Substitutions in a minibinder against a bacterial DUF1795 domain-containing protein

The target, a DUF1795 domain-containing protein: MRSAPFLLGLALLAAPAGASEKTMPSSDPVSAAARFKGPAGWQRDAGSFGADAFVTFSSGTLRLRVQLLGGKGSRYATAKEFLASPEAKSGGKAAVGKTTTVGRRKFKVYERTSEAPTGAPGAMGPGSSDTVDERFAVVPAGKTFFVLSYSRRNEVPAEAPLDLGVWTKFLASFQPR

The starting design, a minibinder of 63 residues: GLSLRELARRAKEALPRVLGAPELDDGTGRRIGEMDPDKADPAELKRYAPLFEFILRKARELA

Predicted structure:
Amino acid sequence: MRSAPFLLGLALLAAPAGASEKTMPSSDPVSAAARFKGPAGWQRDAGSFGADAFVTFSSGTLRLRVQLLGGKGSRYATAKEFLASPEAKSGGKAAVGKTTTVGRRKFKVYERTSEAPTGAPGAMGPGSSDTVDERFAVVPAGKTFFVLSYSRRNEVPAEAPLDLGVWTKFLASFQPR
Amino acid sequence: GLSLRELARRAKEALPRVLGAPELDDGTGRRIGEMDPDKADPAELKRYAPLFEFILRKARELA
Repeated sequence: MRSAPFLLGLALLAAPAGASEKTMPSSDPVSAAARFKGPAGWQRDAGSFGADAFVTFSSGTLRLRVQLLGGKGSRYATAKEFLASPEAKSGGKAAVGKTTTVGRRKFKVYERTSEAPTGAPGAMGPGSSDTVDERFAVVPAGKTFFVLSYSRRNEVPAEAPLDLGVWTKFLASFQPR
Repeated sequence: GLSLRELARRAKEALPRVLGAPELDDGTGRRIGEMDPDKADPAELKRYAPLFEFILRKARELA
């Protein structure tokens, strides 16, 4: 009777596909908690401060950021607490904008133009603006939540409107695990 | 160690060196820049303590 030669080969082929789909991102808590794609060619940085974690994609004066907050040890235990806080209201003018799609769900987008922090390094030469155009969405995920933000530090007062194509594409890629 | 107010004061002093760094959210940086460490709510100082520690560590790395 001949043995079944393909049984060993099939087992080996199945494991790599399953493992890659279930493998947690390796190095930071945000990527462990969500899938997302940063824009091509942007610098990626990740880190944490206490229980709070972040991933930032940056290109010049542009920033896309994911913060993972909430639960014990976070500076904000809940999304409601964050939204009520001076941090979310800094500059006094966070306004509810449109809804937007994050992954396959809709969320409010908060928008503001605010003063840049005092003493900020960067493009502060002649003609530089002291303002930042910002928008963010808050995405609950059980006991934690994400703050997804997109900002530009304005280098001149009359800069063109912020290009939202990058933001929209990033939000479409974002899915909590 | 330092008291929470002294930790906050040192972090605020170091803040200009780390503003613009990709790790620090603009809203978070603005809140810390606006804070008066001597008059701030002690509960808020405690909530921000890990961020103050991060800022000091990051400032040392960039020096």

The site spans strands of the target that carry aromatic Phe49 and Phe54 and basic Arg63, Arg65 and Arg153. It also takes in the target's helical Pro86 and Glu87 and its loops around Arg75 and Pro117. The binder meets this surface with three helices and the loop between the first two.

Every structure and binding outcome here is computed, and nothing has been measured. Each round alters the best design so far, called the reference, which is initially the starting design.

Problem 1. This round puts isoleucine in place of Leu19 and glutamine in place of Glu23, both in the binder's loop. Leu19 rests on target Pro117. Glu23 lies against target Phe54, near the like charge of target Asp45, and its backbone hydrogen-bonds to target Arg65. In what direction, if any, does predicted binding move?

Solution. Downward. The variant has no reliable modelled placement, so its contacts are unknown. Any relief of charge repulsion apparently falls short, though neither substitution can be blamed alone.

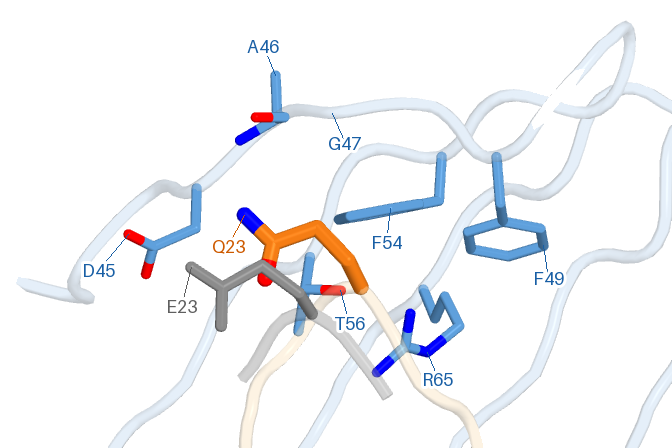
Glutamine in place of Glu23, overlaid on the reference pose near target Asp45, Phe54 and Arg65, with the old side chain gray, the new one orange and target residues blue. Only one of the repeated predictions is pictured each time, with dashes for its possible hydrogen bonds; only those that persist from model to model count as bonds in the text.

Problem 2. The binder takes lysine in place of Arg31 in helix 2 and phenylalanine in place of Leu51 in helix 3. Arg31 touches target Pro86 and Glu87, while Leu51 touches target Phe49. Is the variant predicted to be a stronger binder?

Solution. No, a weaker one, with an uncertain position on the target. Charge and hydrophobic character are preserved, which suggests that shape matters at one or both positions.

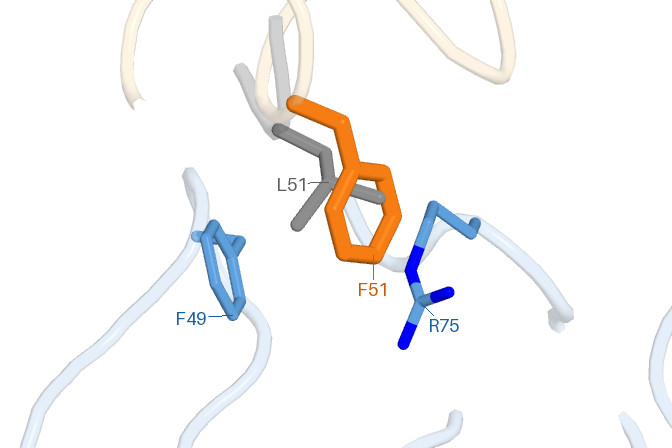
Phenylalanine in place of Leu51, with target Phe49 and Arg75.

Problem 3. The binder's loop gets isoleucine in place of Glu23, the acid beside target Phe54 and Asp45. Does the modelled variant hold on more tightly?

Solution. Seemingly not; its predicted grip loosens, and no dependable complex emerges. A hydrophobic group might seem suited to a neighbouring aromatic ring, but branching close to the backbone may disturb the loop.

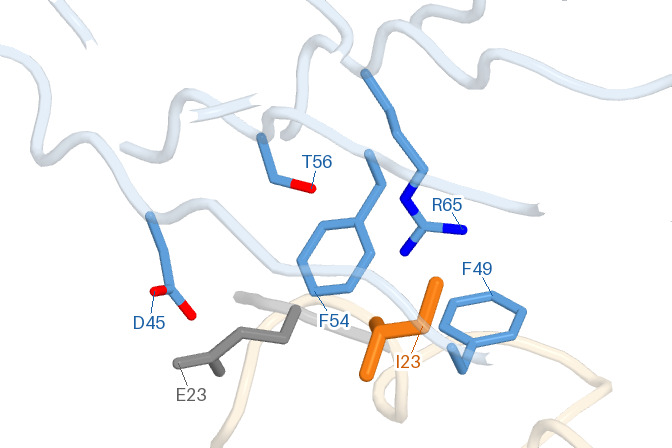
Isoleucine in place of Glu23, overlaid on the reference pose near target Asp45, Phe54 and Arg65.

Problem 4. Binder helix 3 receives lysine in place of Arg47 and tryptophan in place of Phe54. The old residues lean on target Arg75 and Phe49, respectively. Is predicted binding increased, decreased or unchanged?

Solution. Decreased. The variant cannot be placed with confidence. Losing arginine's flat, charged end or enlarging the ring could each be responsible.

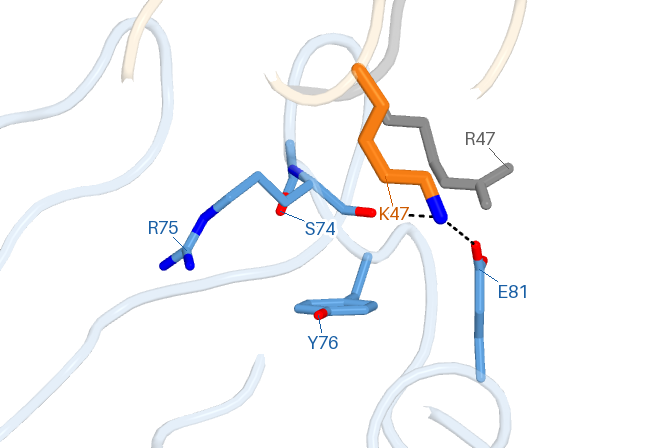
Lysine in place of Arg47, with target Arg75, Tyr76 and Glu81.

Problem 5. The substitution is alanine in place of Leu56, a residue of binder helix 3 with no consistent target contact. Is the variant expected to bind more tightly than the reference?

Solution. Yes, far more tightly in the prediction, and it becomes the reference. Ala56 has no consistent target contact either, and binder Glu23 loses its backbone hydrogen bond to target Arg65. The contacts do not explain the gain; perhaps the smaller side chain lets the helices settle differently.

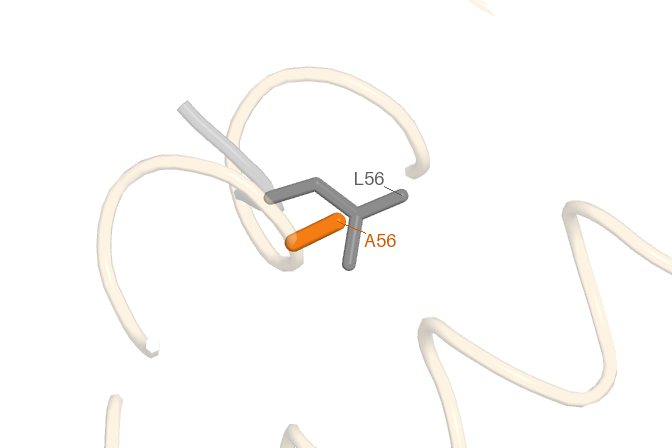
Alanine in place of Leu56, with no target residue near enough to draw.

Problem 6. Binder helix 3 takes phenylalanine in place of Arg47 and tyrosine in place of Phe54. Arg47 now lies against target Arg75, hydrogen-bonds to its backbone and forms a salt bridge with target Glu81. Binder Phe54 touches target Phe49. Before this goes on an order sheet, is it predicted to hurt binding?

Solution. Yes, predicted binding suffers badly, with no clear bound arrangement. Phenylalanine cannot supply arginine's polar bonds, a plausible cause, although the tyrosine hydroxyl may also contribute.

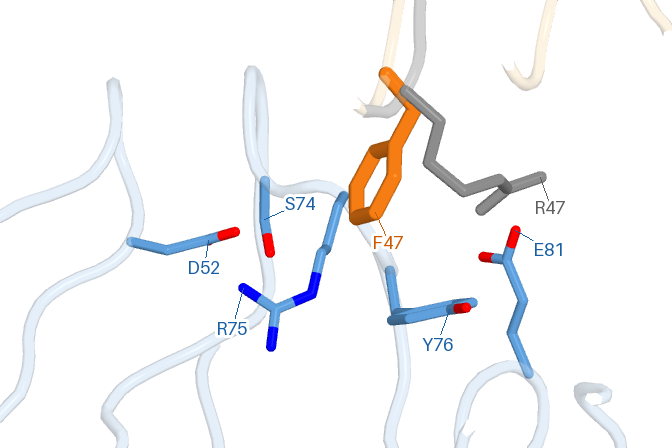
Phenylalanine in place of Arg47, overlaid on the reference pose near target Arg75, Tyr76 and Glu81.

Problem 7. This round tries aspartate in place of Leu51, which reaches from binder helix 3 to target Phe49 and Arg75. Which way, if any, does computed binding move?

Solution. Sharply downward, and the binder's placement becomes unreliable. Despite the nearby arginine, a short charged group probably cannot replace leucine's hydrocarbon against the aromatic ring.

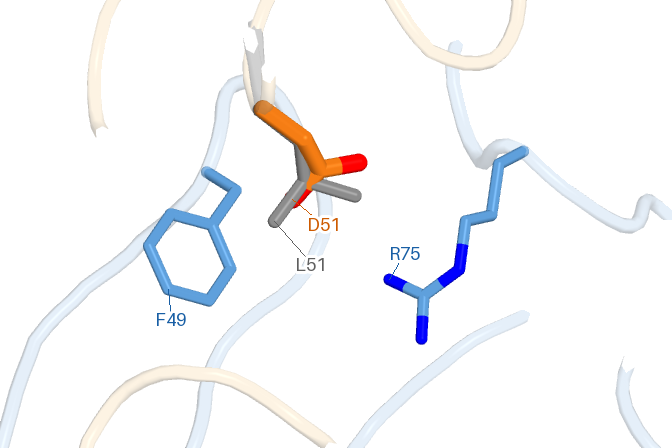
Aspartate in place of Leu51, overlaid on the reference pose near target Phe49 and Arg75.

Problem 8. The binder's loop gets phenylalanine in place of Gly20, which only grazes target Arg63 and Arg153. Is this expected to be a stronger binder?

Solution. No, it is predicted to be much weaker. Phe20 lies against target Arg153 and makes a backbone hydrogen bond to target Arg63, while binder Glu23 regains its backbone bond to target Arg65. These added contacts do not explain the loss; the loop may need glycine's backbone freedom.

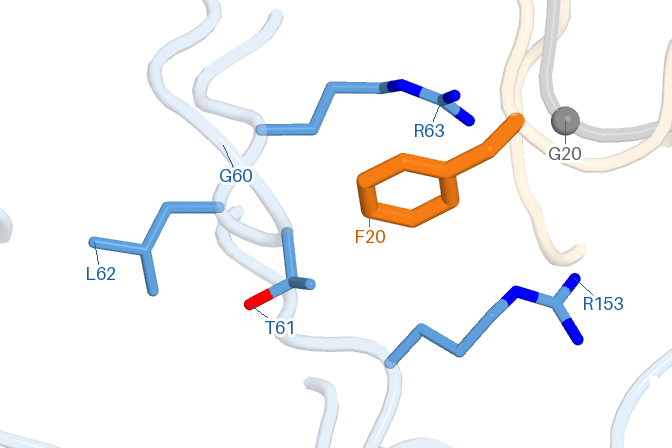
Phenylalanine in place of Gly20, with target Arg63 and Arg153.

Problem 9. Binder helix 2 takes alanine in place of Gly33, which has no lasting contact with the target. Does the modelled variant hold on more tightly?

Solution. Seemingly yes; its predicted grip tightens, and it becomes the reference. Ala33 just brushes target Pro117, while binder Asp25 loses its salt bridge to target Arg65. Alanine favors helices more than glycine does, so a steadier helix may matter more than the faint new contact.

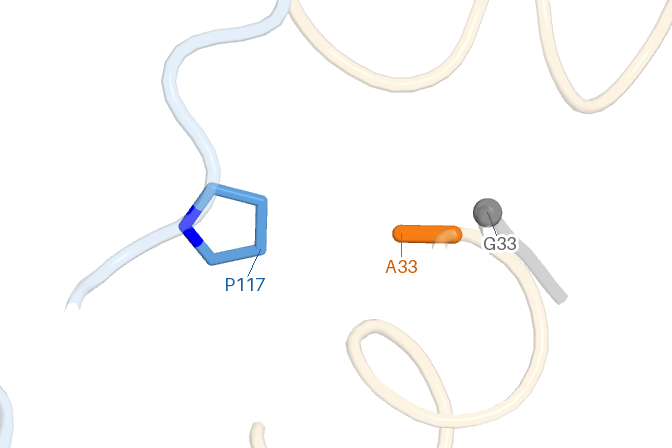
Alanine in place of Gly33, with target Pro117.

Problem 10. Aspartate in place of Leu51 returns, now in a binder carrying Ala33. The leucine still touches target Phe49 and Arg75. Should predicted binding be classed as increased, decreased or unchanged?

Solution. Greatly decreased, again without a trustworthy complex. The same result in two backgrounds supports the inference that this patch tolerates an acid poorly.

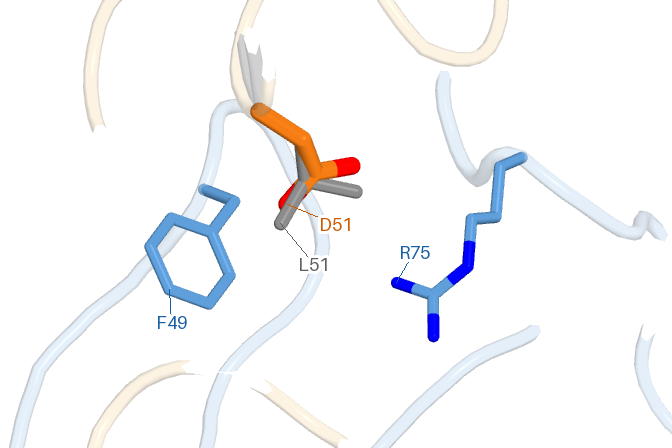
Aspartate in place of Leu51, laid onto the reference pose beside target Phe49 and Arg75.

Problem 11. The binder receives phenylalanine in place of Asp25 in the loop and glutamate in place of Gly27 in helix 2. Asp25 sits against target Arg65 and Gln67, near target Glu87. Gly27 lightly touches target Glu87, Ser90, Arg112 and Glu134. Is predicted binding tighter than the reference's?

Solution. No, far less tight, and no convincing placement is found. Both substitutions add bulk, and one brings negative charge toward two target acids, so crowding or repulsion is plausible.

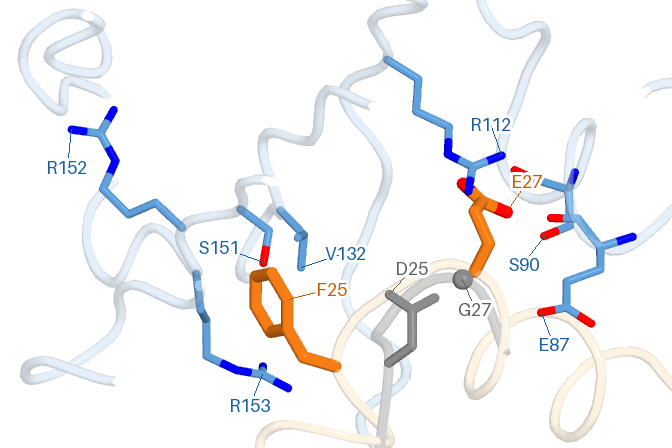
Phenylalanine in place of Asp25 and glutamate in place of Gly27, overlaid on the reference pose near target Glu87, Ser90, Arg112 and Arg153.

Problem 12. Binder helix 2 gets glutamate in place of Asp26 and leucine in place of Arg30. Asp26 forms a salt bridge with target Arg65, touches target Val132 and hydrogen-bonds to target Ser151. On the target, Ser90, Gly91 and Ser114 touch binder Arg30, with Ser114 also providing a hydrogen bond, Glu134 a salt bridge and Arg112 a nearby like charge. Before ordering this pair, should one expect it to hurt binding?

Solution. No, it helps predicted binding, and both substitutions enter the reference. Glu26 keeps the contact with target Val132 and forms a salt bridge with target Arg153, while Leu30 rests on target Ala116. Binder Pro16 gains contact with target Pro117 and a backbone-to-backbone hydrogen bond with target Gly119. The longer acid's reach and less repulsion from target Arg112 may both help, but their effects cannot be separated.

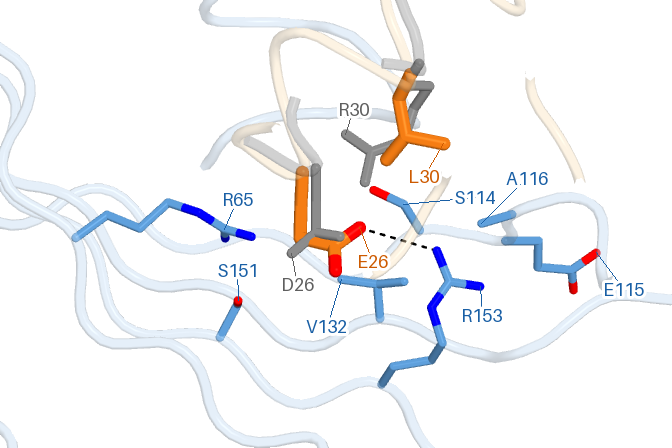
Leucine in place of Arg30 and glutamate in place of Asp26, with target Arg65, Ser114, Ala116, Val132 and Arg153.

Problem 13. The binder takes phenylalanine in place of Leu24 and tyrosine in place of Arg31. The loop backbone at Leu24 hydrogen-bonds to target Arg65. Arg31 lies along target Pro86 and Glu87, and its backbone hydrogen-bonds to target Ser90. In what direction, if any, does predicted binding shift?

Solution. Steeply downward. The complex is too uncertain to show new contacts. Either rigid ring might fit poorly where a more flexible side chain sits.

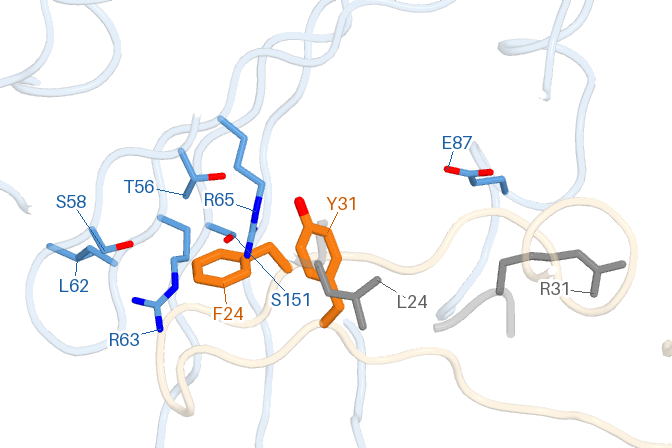
Tyrosine in place of Arg31 and phenylalanine in place of Leu24, overlaid on the reference pose near target Arg63, Arg65 and Glu87.

Problem 14. Lysine in place of Arg31 now comes alone, at the binder position that meets target Pro86, Glu87 and Ser90. Is the variant a stronger binder in the prediction?

Solution. No, a far weaker one. Lys31 retains only target Pro86. Binder Pro16 loses its links to target Pro117 and Gly119. Target Arg65 trades a backbone bond with binder Ala21 for bonds with binder Pro22 and Glu23 and a salt bridge with binder Asp25. Positive charge alone seems insufficient; arginine's length and broad tip may help seat the whole binder.

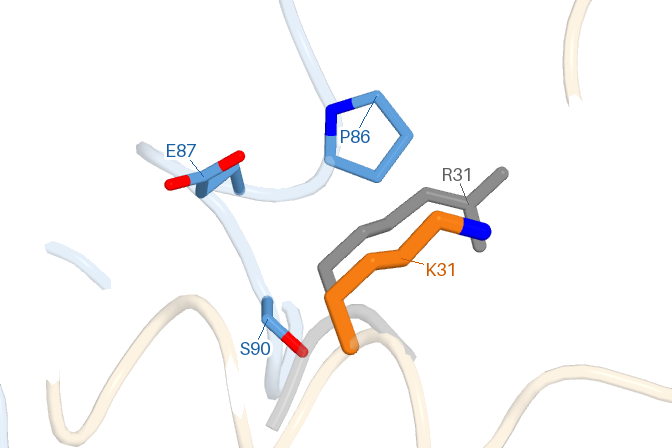
Lysine in place of Arg31, with target Pro86, Glu87 and Ser90.

Problem 15. The binder gets threonine in place of Arg31, shortening the side chain that spans target Pro86 and Glu87. Does this modelled variant hold the target more tightly?

Solution. Seemingly not; its predicted grip loosens greatly. Thr31 touches only target Glu87. Binder Pro16 and Ala21 lose the same contacts as with lysine, binder Pro22 and Glu23 again bond to target Arg65, and binder Glu26 meets target Pro117. The similar rearrangement suggests that spanning both of arginine's neighbours keeps the binder aligned.

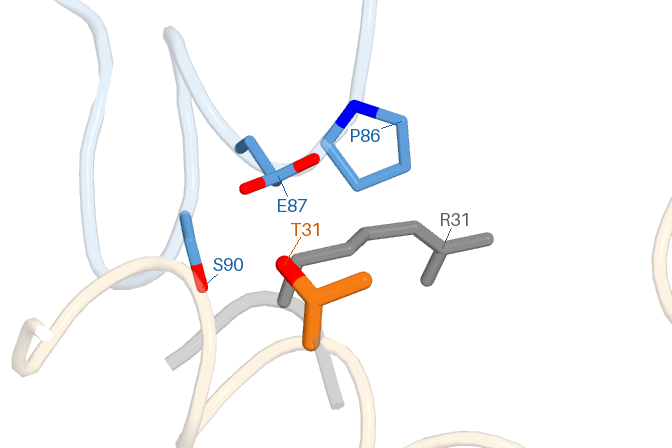
Threonine in place of Arg31, with target Pro86, Glu87 and Ser90.

Problem 16. Binder helix 3 receives glutamate in place of Tyr48, which lies against target Arg75 and hydrogen-bonds to target Tyr76 and Glu87. Is computed binding increased, decreased or unchanged?

Solution. Decreased by a wide margin, with no reliable placement. Glutamate could in principle pair with the arginine, but it probably sacrifices the ring's packing and repels target Glu87.

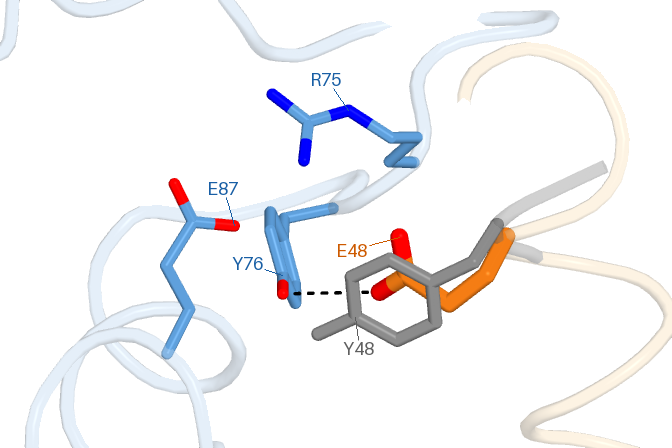
Glutamate in place of Tyr48, with target Arg75, Tyr76 and Glu87.

Problem 17. The binder takes glycine in place of Asp25 and aspartate in place of Arg47. Asp25 now touches target Arg65 and hydrogen-bonds to target Gln67 and Ser149. Arg47 engages target Arg75 and Tyr76 and pairs with target Glu81. Is the variant predicted to bind more tightly than the reference?

Solution. No, much less tightly, and its position is unresolved. Glycine cannot make side-chain hydrogen bonds, and the charge reversal likely repels target Glu81. Either could account for the loss.

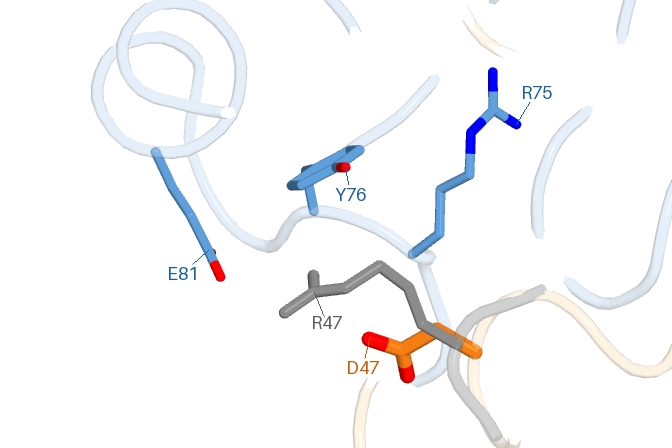
Aspartate in place of Arg47, overlaid on the reference pose near target Arg75, Tyr76 and Glu81.

Problem 18. The binder's loop gets arginine in place of Glu23, which rests on target Phe54. Before it joins an order, is this substitution expected to hurt binding?

Solution. Yes, predicted binding suffers severely, leaving no dependable contacts to explain why. Isoleucine also fares poorly here, as does glutamine within a pair, so glutamate's charge may suit the loop or the arginine-rich site.

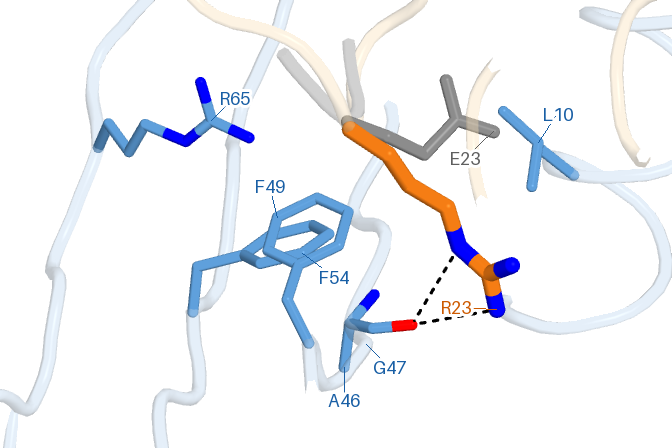
Arginine in place of Glu23, with target Phe49, Phe54 and Arg65.

Problem 19. Binder helix 1 takes tryptophan in place of Pro16, which touches target Pro117 and Thr118 and shares a backbone hydrogen bond with target Gly119. Which way, if any, does predicted binding move?

Solution. In no clear direction; it stays about level, and the reference keeps proline. Trp16 lies along target Thr118, Gly119 and Ala120, while binder Arg47 loses its contacts with target Tyr76 and Glu81. The new packing may roughly offset those losses.

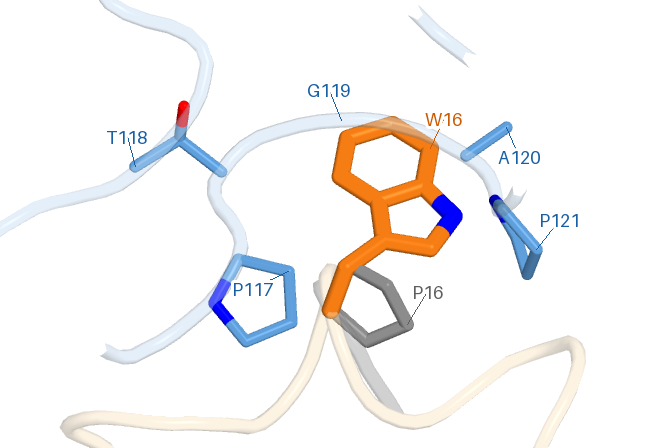
Tryptophan in place of Pro16, with target Pro117, Thr118, Gly119 and Ala120.

The best design overall comes from round 12 and is predicted to bind far better than the start, with a confidently modelled interface. It carries glutamate in place of Asp26, leucine in place of Arg30, and alanine in place of both Gly33 and Leu56.

Its sequence: GLSLRELARRAKEALPRVLGAPELDEGTGLRIAEMDPDKADPAELKRYAPLFEFIARKARELA

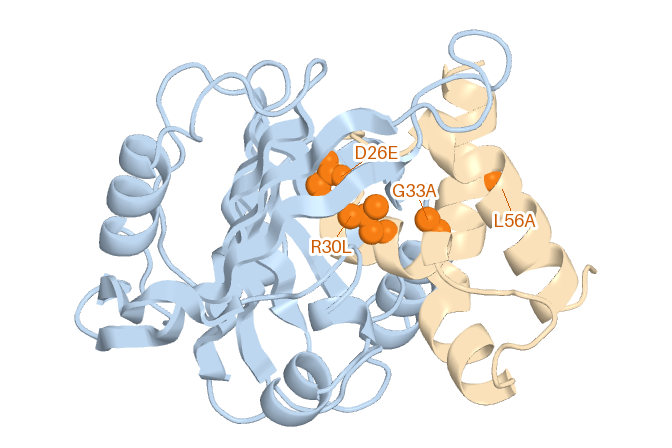
The whole final complex, with the target pale blue, the binder pale orange and side chains that differ from the start as orange spheres.

Against this target, the predictions favor a binder with arginine at 31 across target Pro86 and Glu87, tyrosine at 48 among target Arg75, Tyr76 and Glu87, and leucine at 51 against target Phe49. In the binder's loop they favor glycine at 20 and glutamate at 23. Binder Asp25 and Arg47 supply polar bonds, and binder Phe54 adds aromatic packing, though the case for keeping these three rests on paired substitutions.

The predictions also favor binder Glu26 and Leu30 together, facing target Arg153 and Ala116, and alanine at helical positions 33 and 56, despite little or no target contact there. Binder position 16 accepts proline or tryptophan. They disfavor acids at binder positions 48 and 51, a bulky ring at 20, isoleucine or arginine at 23, and every replacement tried for Arg31, even lysine.